# Substitutions in a minibinder against a Leptospira protein

The surface this binder covers on its target, a lumazine-binding family protein from Leptospira, consists of strands bordered by loops and helices. Structures and binding outcomes here all come from computation, not measurement.

Target: MADLLSSTSDMDKAELQSLVAKFVKGGDEQNVEILDDVLHPDYRITFAFPGETKVTILNREVYLQMLRDKKLGGRKRDTTIEDISIRGNVAVVRAKLQSPVMRFNIFFSFINTGSGWKLISDLPFAEMIG

Starting binder, 75 residues: MSKELKKLIAEFRREFSKANSRNVEMVLKYLDKLFGGNDEEYEKKLEEILEEAKKNKNRDKEEVMEEIMMQFFIH

In silico complex, binder last:
Amino acid sequence: MADLLSSTSDMDKAELQSLVAKFVKGGDEQNVEILDDVLHPDYRITFAFPGETKVTILNREVYLQMLRDKKLGGRKRDTTIEDISIRGNVAVVRAKLQSPVMRFNIFFSFINTGSGWKLISDLPFAEMIG
Amino acid sequence: MSKELKKLIAEFRREFSKANSRNVEMVLKYLDKLFGGNDEEYEKKLEEILEEAKKNKNRDKEEVMEEIMMQFFIH
């Protein structure tokens, strides 16, 4: 039982890592088609500008449209997966995304809808490098 | 830093003088980190931003600054 659960958890972790990579690739390339299978229908991106307490939340449609319009993304970011925690059909992936100027330490939240894992929210800490 | 770059930075501050000054300086810091040492690319980017900001004089400059902030600081 423990070995089977561990093996199943390893398959889920591999899928979650792949989804984070696709999220980053979709943003870096501004390719919303990559994101269609990554984002939950109710996905929301959450952020605060550095040094502010006001939080902004954008829904999936607004986020994707900003990518289409080149108002977001388009910069290469390197990904490091730091931790993956899974409880039933929910998971959190802690990751670092880094571009030449910015570092984002992010908690990515996923839910398994029965058709696979989907990214439903993220909570970043954003800072300029240096 | 070239004379032209210094002029463009001053023009950027004037164009966004009614925006939150902290945000204006964060954007300039971002651009300096990205393009510092390459004055031509820095100048080109500032010219791009200023041209876009001037296309519609009716736009609230704080809103324009927030759009730039979203481009630079969102994951």
């Amino acid at each position: 039982m423990a070995d089977l659960l561990s093996s199943t958890s390893d398959m889920d972790k591999a899928e979650l890592q792949s989804l984070v990579a696709k999220f980053v690739k979709g943003g870096d390339e501004q390719n919303v088609e990559i994101l269609d299978d990554v984002l939950h229908p109710d996905y929301r991106i959450t952020f605060a500008f550095p040094g502010e307490t006001k939080v902004t939340i954008l829904n999936r449609e607004v986020y994707l449209q900003m990518l289409r319009d080149k108002k977001l993304g388009g910069r290469k970011r390197d990904t490091t997966i730091e931790d993956i925690s899974i409880r039933g059909n929910v998971a959190v992936v802690r990751a670092k995304l880094q571009s030449p100027v910015m570092r984002f330490n992010i908690f990515f939240s996923f839910i398994n809808t029965g058709s696979g894992w989907k990214l439903i929210s993220d909570l970043p800490f954003a800072e300029m490098i240096g | 830093m070239s004379k032209e770059l210094k002029k463009l930075i001053a023009e950027f501050r004037r164009e966004f003088s009614k925006a939150n000054s902290r945000n204006v300086e964060m954007v300039l810091k971002y651009l300096d980190k990205l393009f510092g040492g390459n004055d031509e690319e820095y100048e080109k980017k500032l010219e791009e931003i200023l041209e876009e900001a001037k296309k519609n004089k009716n736009r609230d400059k704080e809103e324009v600054m927030e759009e730039i902030m979203m481009q630079f600081f969102i994951h």

Substitutions are always in the binder, and each trial is compared with the best design so far, initially the starting sequence.

## Trial 1

Q: F72 rests against target R75, while H75 occupies a mostly hydrophobic pocket and hydrogen-bonds to target D122. What follows from F72->Y and H75->P?

A: Predicted affinity is essentially unchanged. Y72 only grazes the target. P75 retains several pocket contacts and makes a backbone hydrogen bond to target Y63, perhaps offsetting the lost bond.

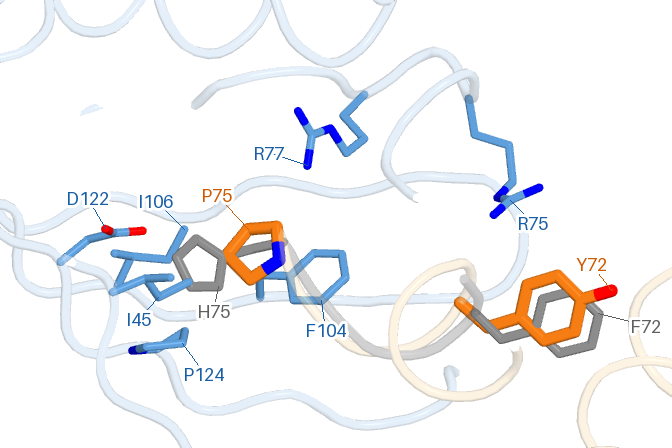
H75->P and F72->Y near target I45, F104 and P124, with old side chains gray, new ones orange and target residues blue. Only one of the repeated predictions is pictured each time, with dashes for its possible hydrogen bonds; only those that persist from model to model count as bonds in the text.

## Trial 2

Q: K29 and K33 touch target M128; K33 also contacts target V101 and hydrogen-bonds to the I129 backbone. How do K29->R and K33->L fare?

A: The calculation shows no clear preference. R29 and L33 preserve the packing, suggesting that nonpolar contact at 33 can suffice without the hydrogen bond.

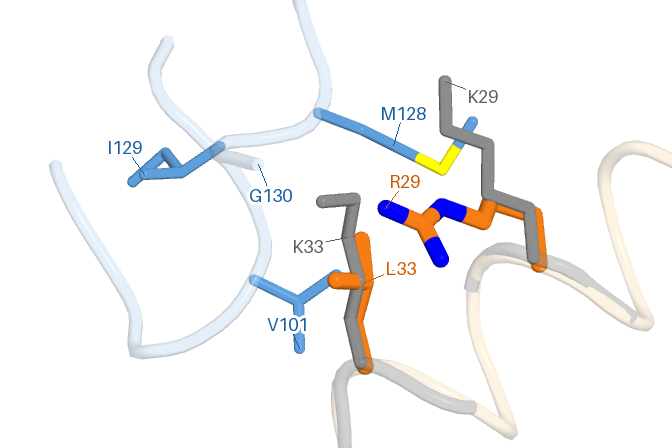
K33->L and K29->R beside target V101 and M128.

## Trial 3

Q: L34 touches target V101, F72 meets target R75, and F73 lies against target P50, M102 and M128. What about L34->N, F72->M and F73->Y?

A: Predicted affinity decreases sharply. N34 keeps its contact and M72 makes little, while Y73 leaves target M128 for F47, F49 and A126. Its hydroxyl may suit this nonpolar patch poorly, though any of the three could contribute.

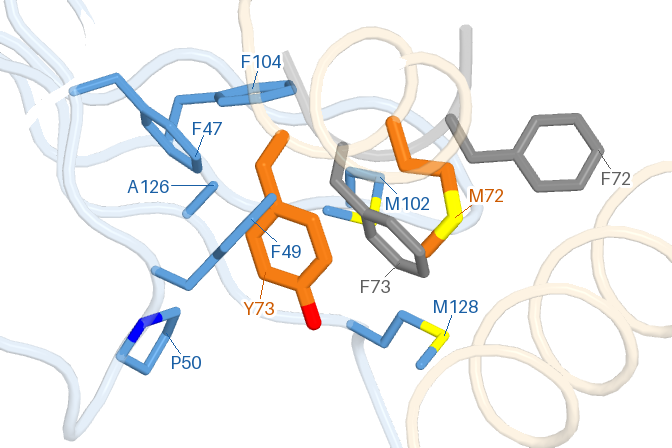
F73->Y and F72->M among target F47, F49, M102 and M128.

## Trial 4

Q: E66 grazes target F49, and Q71 rests on target K71. What do E66->D and Q71->I do?

A: The calculation disfavors them. D66 packs against target F49, and the I71 backbone hydrogen-bonds to target R75. Binder H75 trades target F104, I106 and D122 packing for Y63, but the contacts offer no clear explanation.

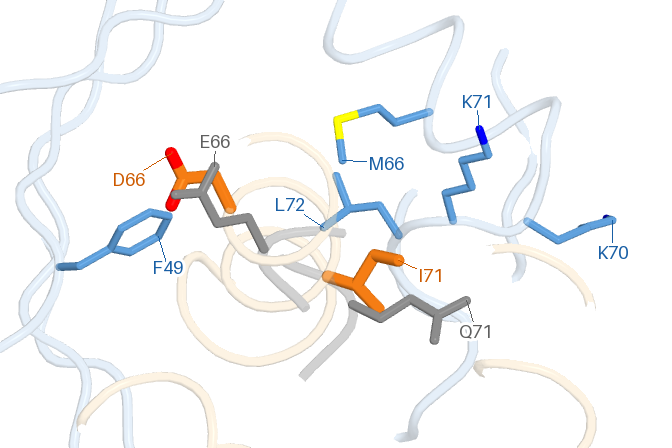
Q71->I and E66->D near target F49 and K71.

## Trial 5

Q: K33 and F73 share target M128, and respectively touch target V101 and M102. How do K33->A and F73->L compare?

A: Predicted affinity decreases. A33 reaches only target M128, and L73 shifts toward target F47 and F49. Binder Y30 also loses target V101 and M102, so the smaller side chains probably leave this patch poorly covered.

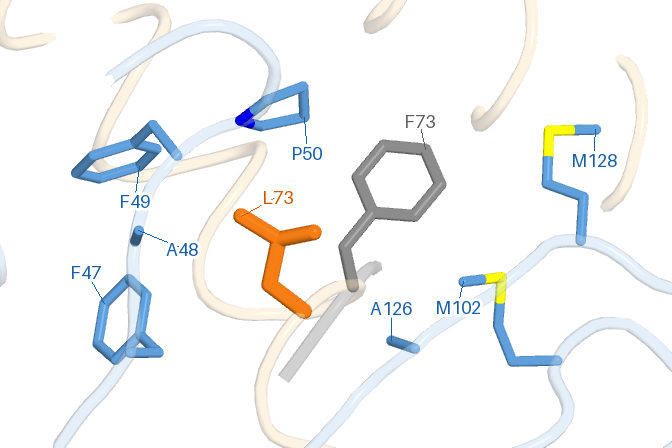
F73->L among target F47, F49, P50 and M102.

## Trial 6

Q: R22 forms a salt bridge with target E52 and hydrogen-bonds to the P50 backbone; H75 fills its pocket. What comes of R22->K and H75->Y?

A: The pair is disfavored by the calculation. Y75 keeps most pocket contacts, but K22 has no lasting partner. Losing arginine's reach and hydrogen bonds is a plausible cause.

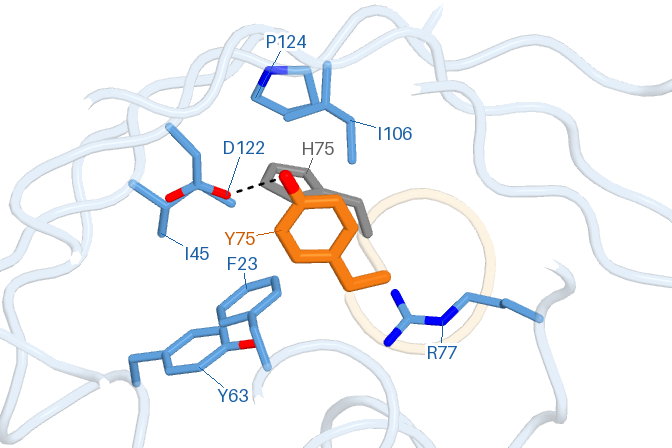
H75->Y near target F23, I45, Y63 and D122.

## Trial 7

Q: M70 contacts target F47, F49 and M66, while Q71 touches target K71. What is the effect of M70->I and Q71->G?

A: Predicted affinity increases, and both substitutions are carried forward. I70 adds target L58, the G71 backbone hydrogen-bonds to target R75, and binder I74 gains target I45. Fuller hydrophobic packing may explain the gain; the backbone bond also appeared in the disfavored trial 4.

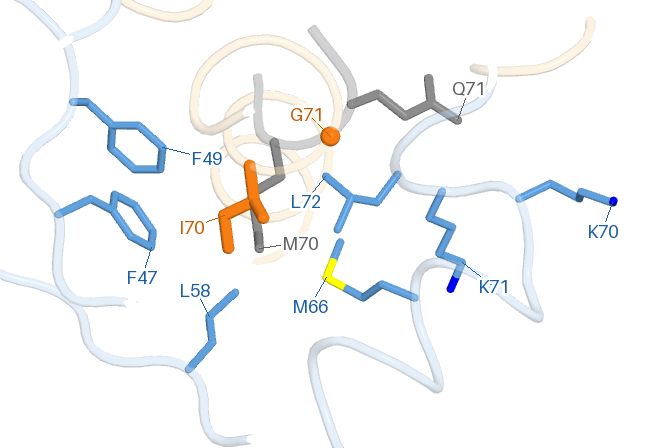
M70->I and Q71->G near target F47, L58, M66 and K71.

## Trial 8

Q: N23 brushes target E52, and E66 brushes target F49 and K54. Where do N23->D and E66->P lead?

A: The calculation strongly disfavors them. D23 puts negative charge near target E52, and binder I74 loses target I45 and L72. Repulsion, distortion of helix 4 by proline, or both may be responsible.

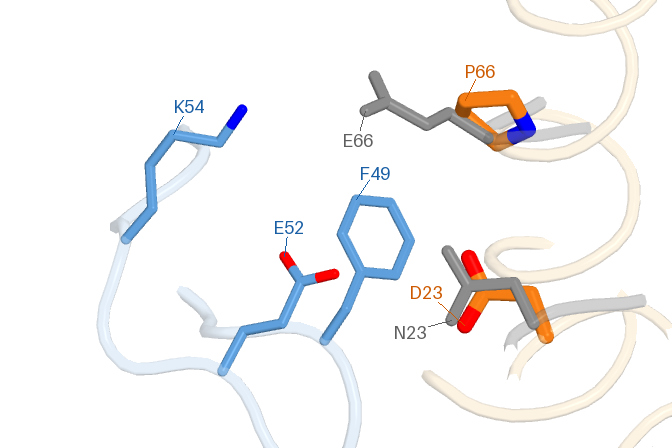
E66->P and N23->D beside target F49, E52 and K54.

## Trial 9

Q: F73 touches target M102 and M128; I74 touches target I45, F47 and L72. What happens with F73->R and I74->V?

A: Predicted affinity decreases steeply. V74 retains all three partners, whereas R73 abandons both methionines for target F49. A charge replacing a ring on nonpolar surface is the likelier problem.

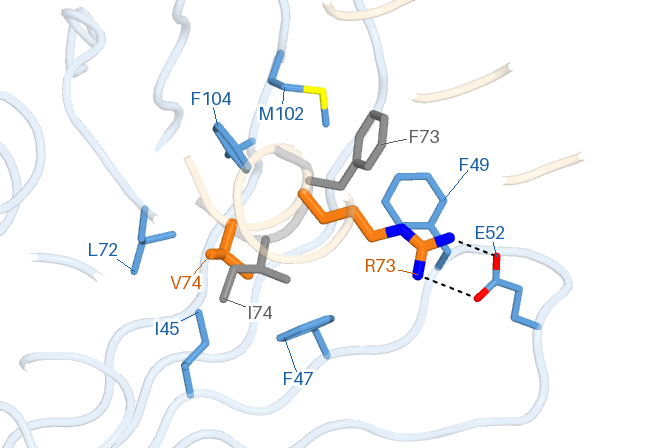
I74->V and F73->R among target I45, F47, F49 and M102.

## Trial 10

Q: L34 contacts target V101, and E67 forms a salt bridge with target K71. How do L34->W and E67->Q perform?

A: Predicted affinity holds roughly steady. W34 adds target R75, S99 and P100, while Q67 loses the bridge. The effects may cancel, or both may be small.

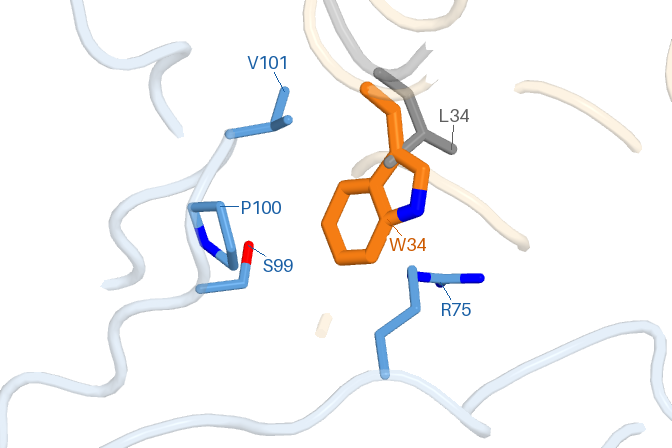
L34->W beside target R75, S99, P100 and V101.

## Trial 11

Q: M26 touches target P50, D39 has no lasting target contact, and H75 contacts target F23, I45, Y63 and P124. What results from M26->N, D39->P and H75->N?

A: A large decrease in predicted affinity follows. Neither N26 nor P39 engages the target, and N75 leaves the pocket for the loop around target G73. Lost hydrophobic packing probably costs more than N75's hydrogen bonds repay.

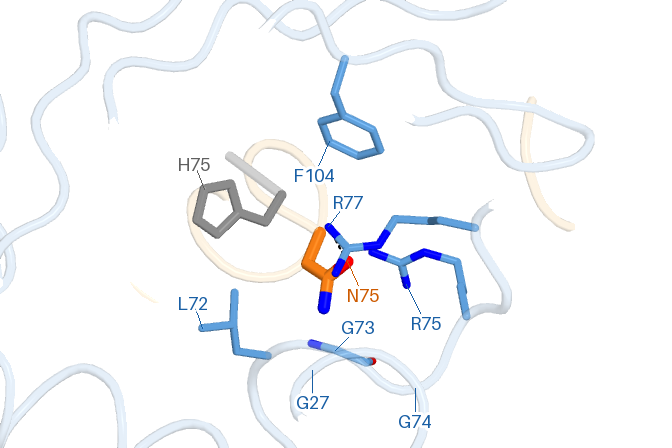
H75->N near target L72, G73, R75 and R77.

## Trial 12

Q: F72 grazes the target, I74 contacts target I45, F47 and L72, and H75 hydrogen-bonds to target Y63, R77 and D122. What about F72->Y, I74->V and H75->P?

A: The calculation favors this combination, which becomes the best design so far. Y72 stays peripheral, and V74 loses target L72. P75 packs against target I45, F104, I106 and P124, with backbone hydrogen bonds to Y63 and R77. Binder E52 gains a salt bridge to target K71. Since Y72 and P75 were neutral in trial 1, they may depend on the new residues at 70, 71 or 74.

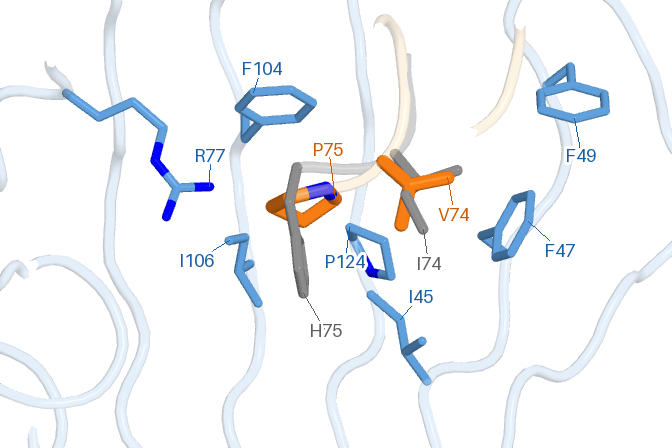
H75->P and I74->V among target I45, F47, F104 and P124.

## Trial 13

Q: K33 and F73 both contact target M128, while V74 touches target I45 and F47. How do K33->R, F73->M and V74->M fare?

A: Predicted affinity decreases. M74 adds target L58 and L72, but R33 and M73 both leave target M128, a loss that may outweigh the extra packing.

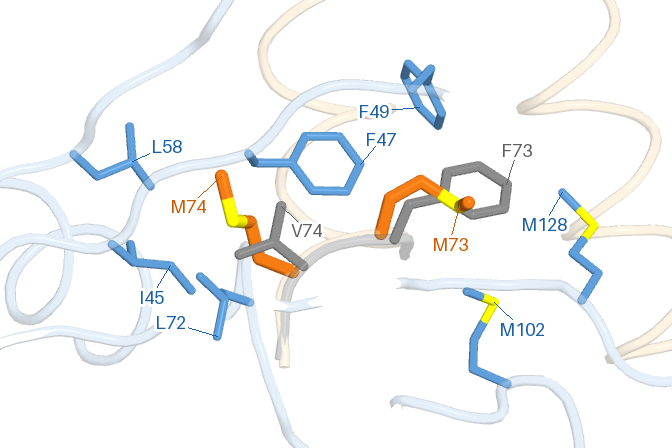
F73->M and V74->M near target F47, L58, M102 and M128.

## Trial 14

Q: Binder E52 pairs with target K71, and F73 covers target P50, M102 and M128. What do E52->I and F73->N do?

A: They are disfavored by the calculation. I52 makes no lasting target contact, and N73 touches only target F49 and P50. Both the broken salt bridge and the lost methionine packing could matter.

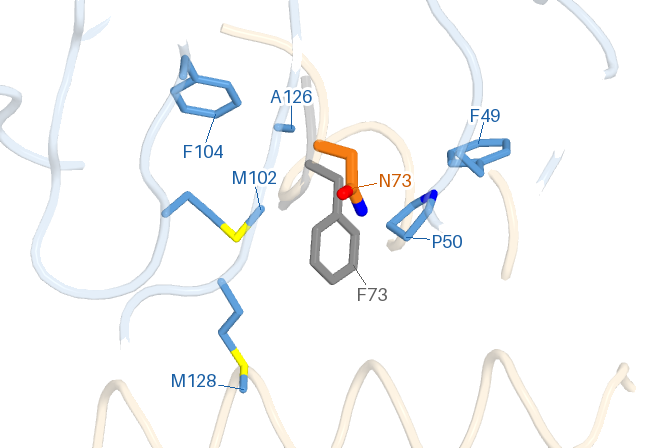
F73->N near target F49, P50, M102 and M128.

## Trial 15

Q: R22 now rests on target G51, and V74 on target I45 and F47. What follows from R22->K and V74->F?

A: Predicted affinity decreases. F74 adds target F49, T56 and L58, yet K22 again disengages and the salt bridge to target K71 disappears. Either shortening residue 22 or crowding at 74 could be the cause.

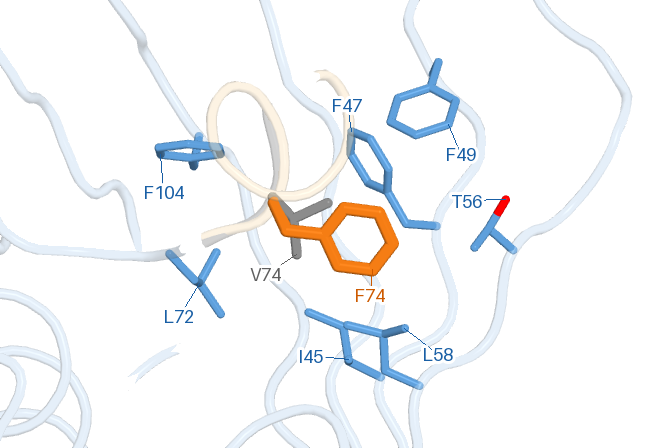
V74->F among target I45, F47, F49, T56 and L58.

## Trial 16

Q: Y72 makes only glancing contacts, while F73 spans target P50, M102 and M128. How do Y72->T and F73->M compare?

A: The calculation disfavors the pair. T72 remains peripheral, and M73 exchanges target M128 for A126. A flexible chain may cover this patch less well than a ring, although threonine could also weaken the helix.

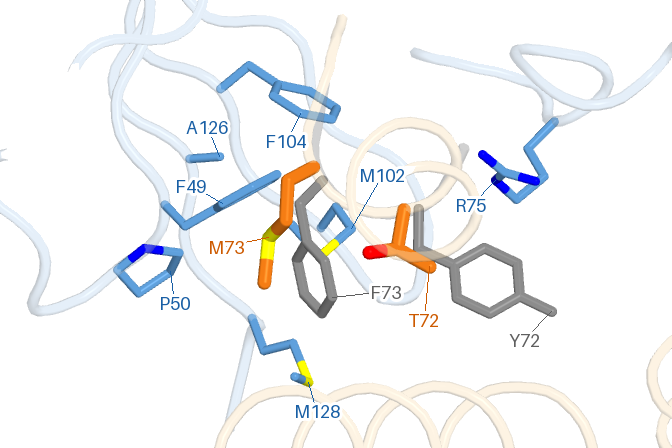
F73->M and Y72->T near target P50, M102, A126 and M128.

## Trial 17

Q: K33 contacts target V101, M128 and the I129 backbone; M69 touches target F49. What comes of K33->Q and M69->L?

A: Predicted affinity decreases greatly. Q33 keeps the hydrogen bond but loses target V101, and L69 still touches target F49. Binder R22, M26 and E66 lose contacts with the target's F49–G51 loop, but these changes do not readily explain so large a drop.

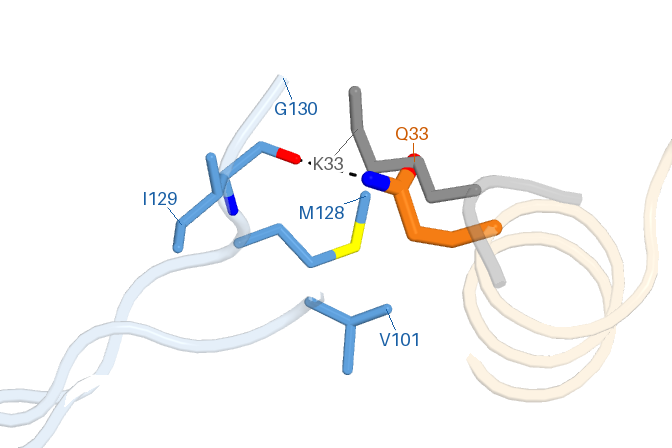
K33->Q beside target V101, M128 and I129.

## Trial 18

Q: Y30 hydrogen-bonds to target R75 and packs against V101 and M102. E66 touches target F49, and V74 touches target I45 and F47. What happens with Y30->R, E66->V and V74->D?

A: The calculation strongly disfavors them and finds no reliable binding arrangement, so new contacts cannot be assigned. Two charges placed against nonpolar surface are a plausible cause.

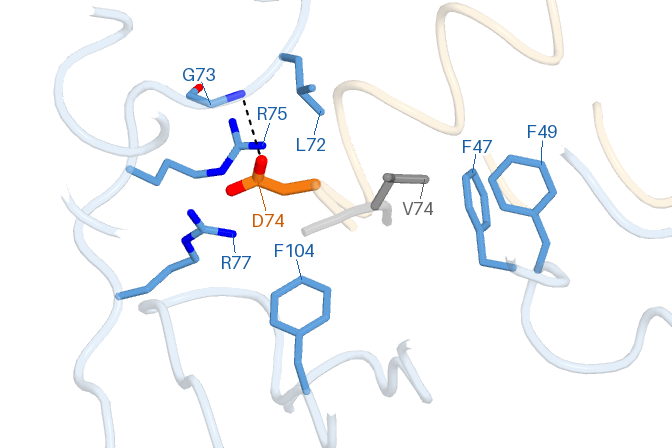
V74->D with target F47, F49, L72 and R75.

## What this target wants from a binder

The best design overall comes from trial 12 and carries M70->I, Q71->G, F72->Y, I74->V and H75->P. It has higher predicted affinity than the start and a confidently modelled interface.

Final binder: MSKELKKLIAEFRREFSKANSRNVEMVLKYLDKLFGGNDEEYEKKLEEILEEAKKNKNRDKEEVMEEIMIGYFVP

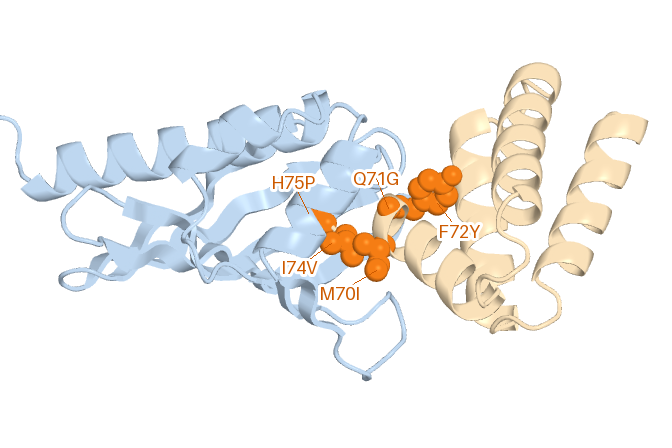
The whole final complex, with the target pale blue, the binder pale orange and side chains that differ from the start as orange spheres.

Because substitutions came in groups, single-position preferences are inferences. The predictions favor a hydrophobic binder C-terminus: isoleucine at 70 against target F49, L58 and M66, followed by glycine; valine at 74 against target I45 and F47; and proline in the pocket at 75. Phenylalanine is preferred at 73, where every replacement loses target M128 and belongs to a disfavored design.

On binder helix 2, the predictions favor keeping R22 and M26 against the target's P50 loop, Y30 near target R75, and lysine or leucine at 33, spanning target V101 and M128. Positions 29, 34 and 72 tolerate some variation.

The calculations argue against charged or small polar side chains at 73 to 75, and against acid near target E52 or proline within helix 4. Extra contacts from a bulkier side chain do not by themselves ensure higher predicted affinity.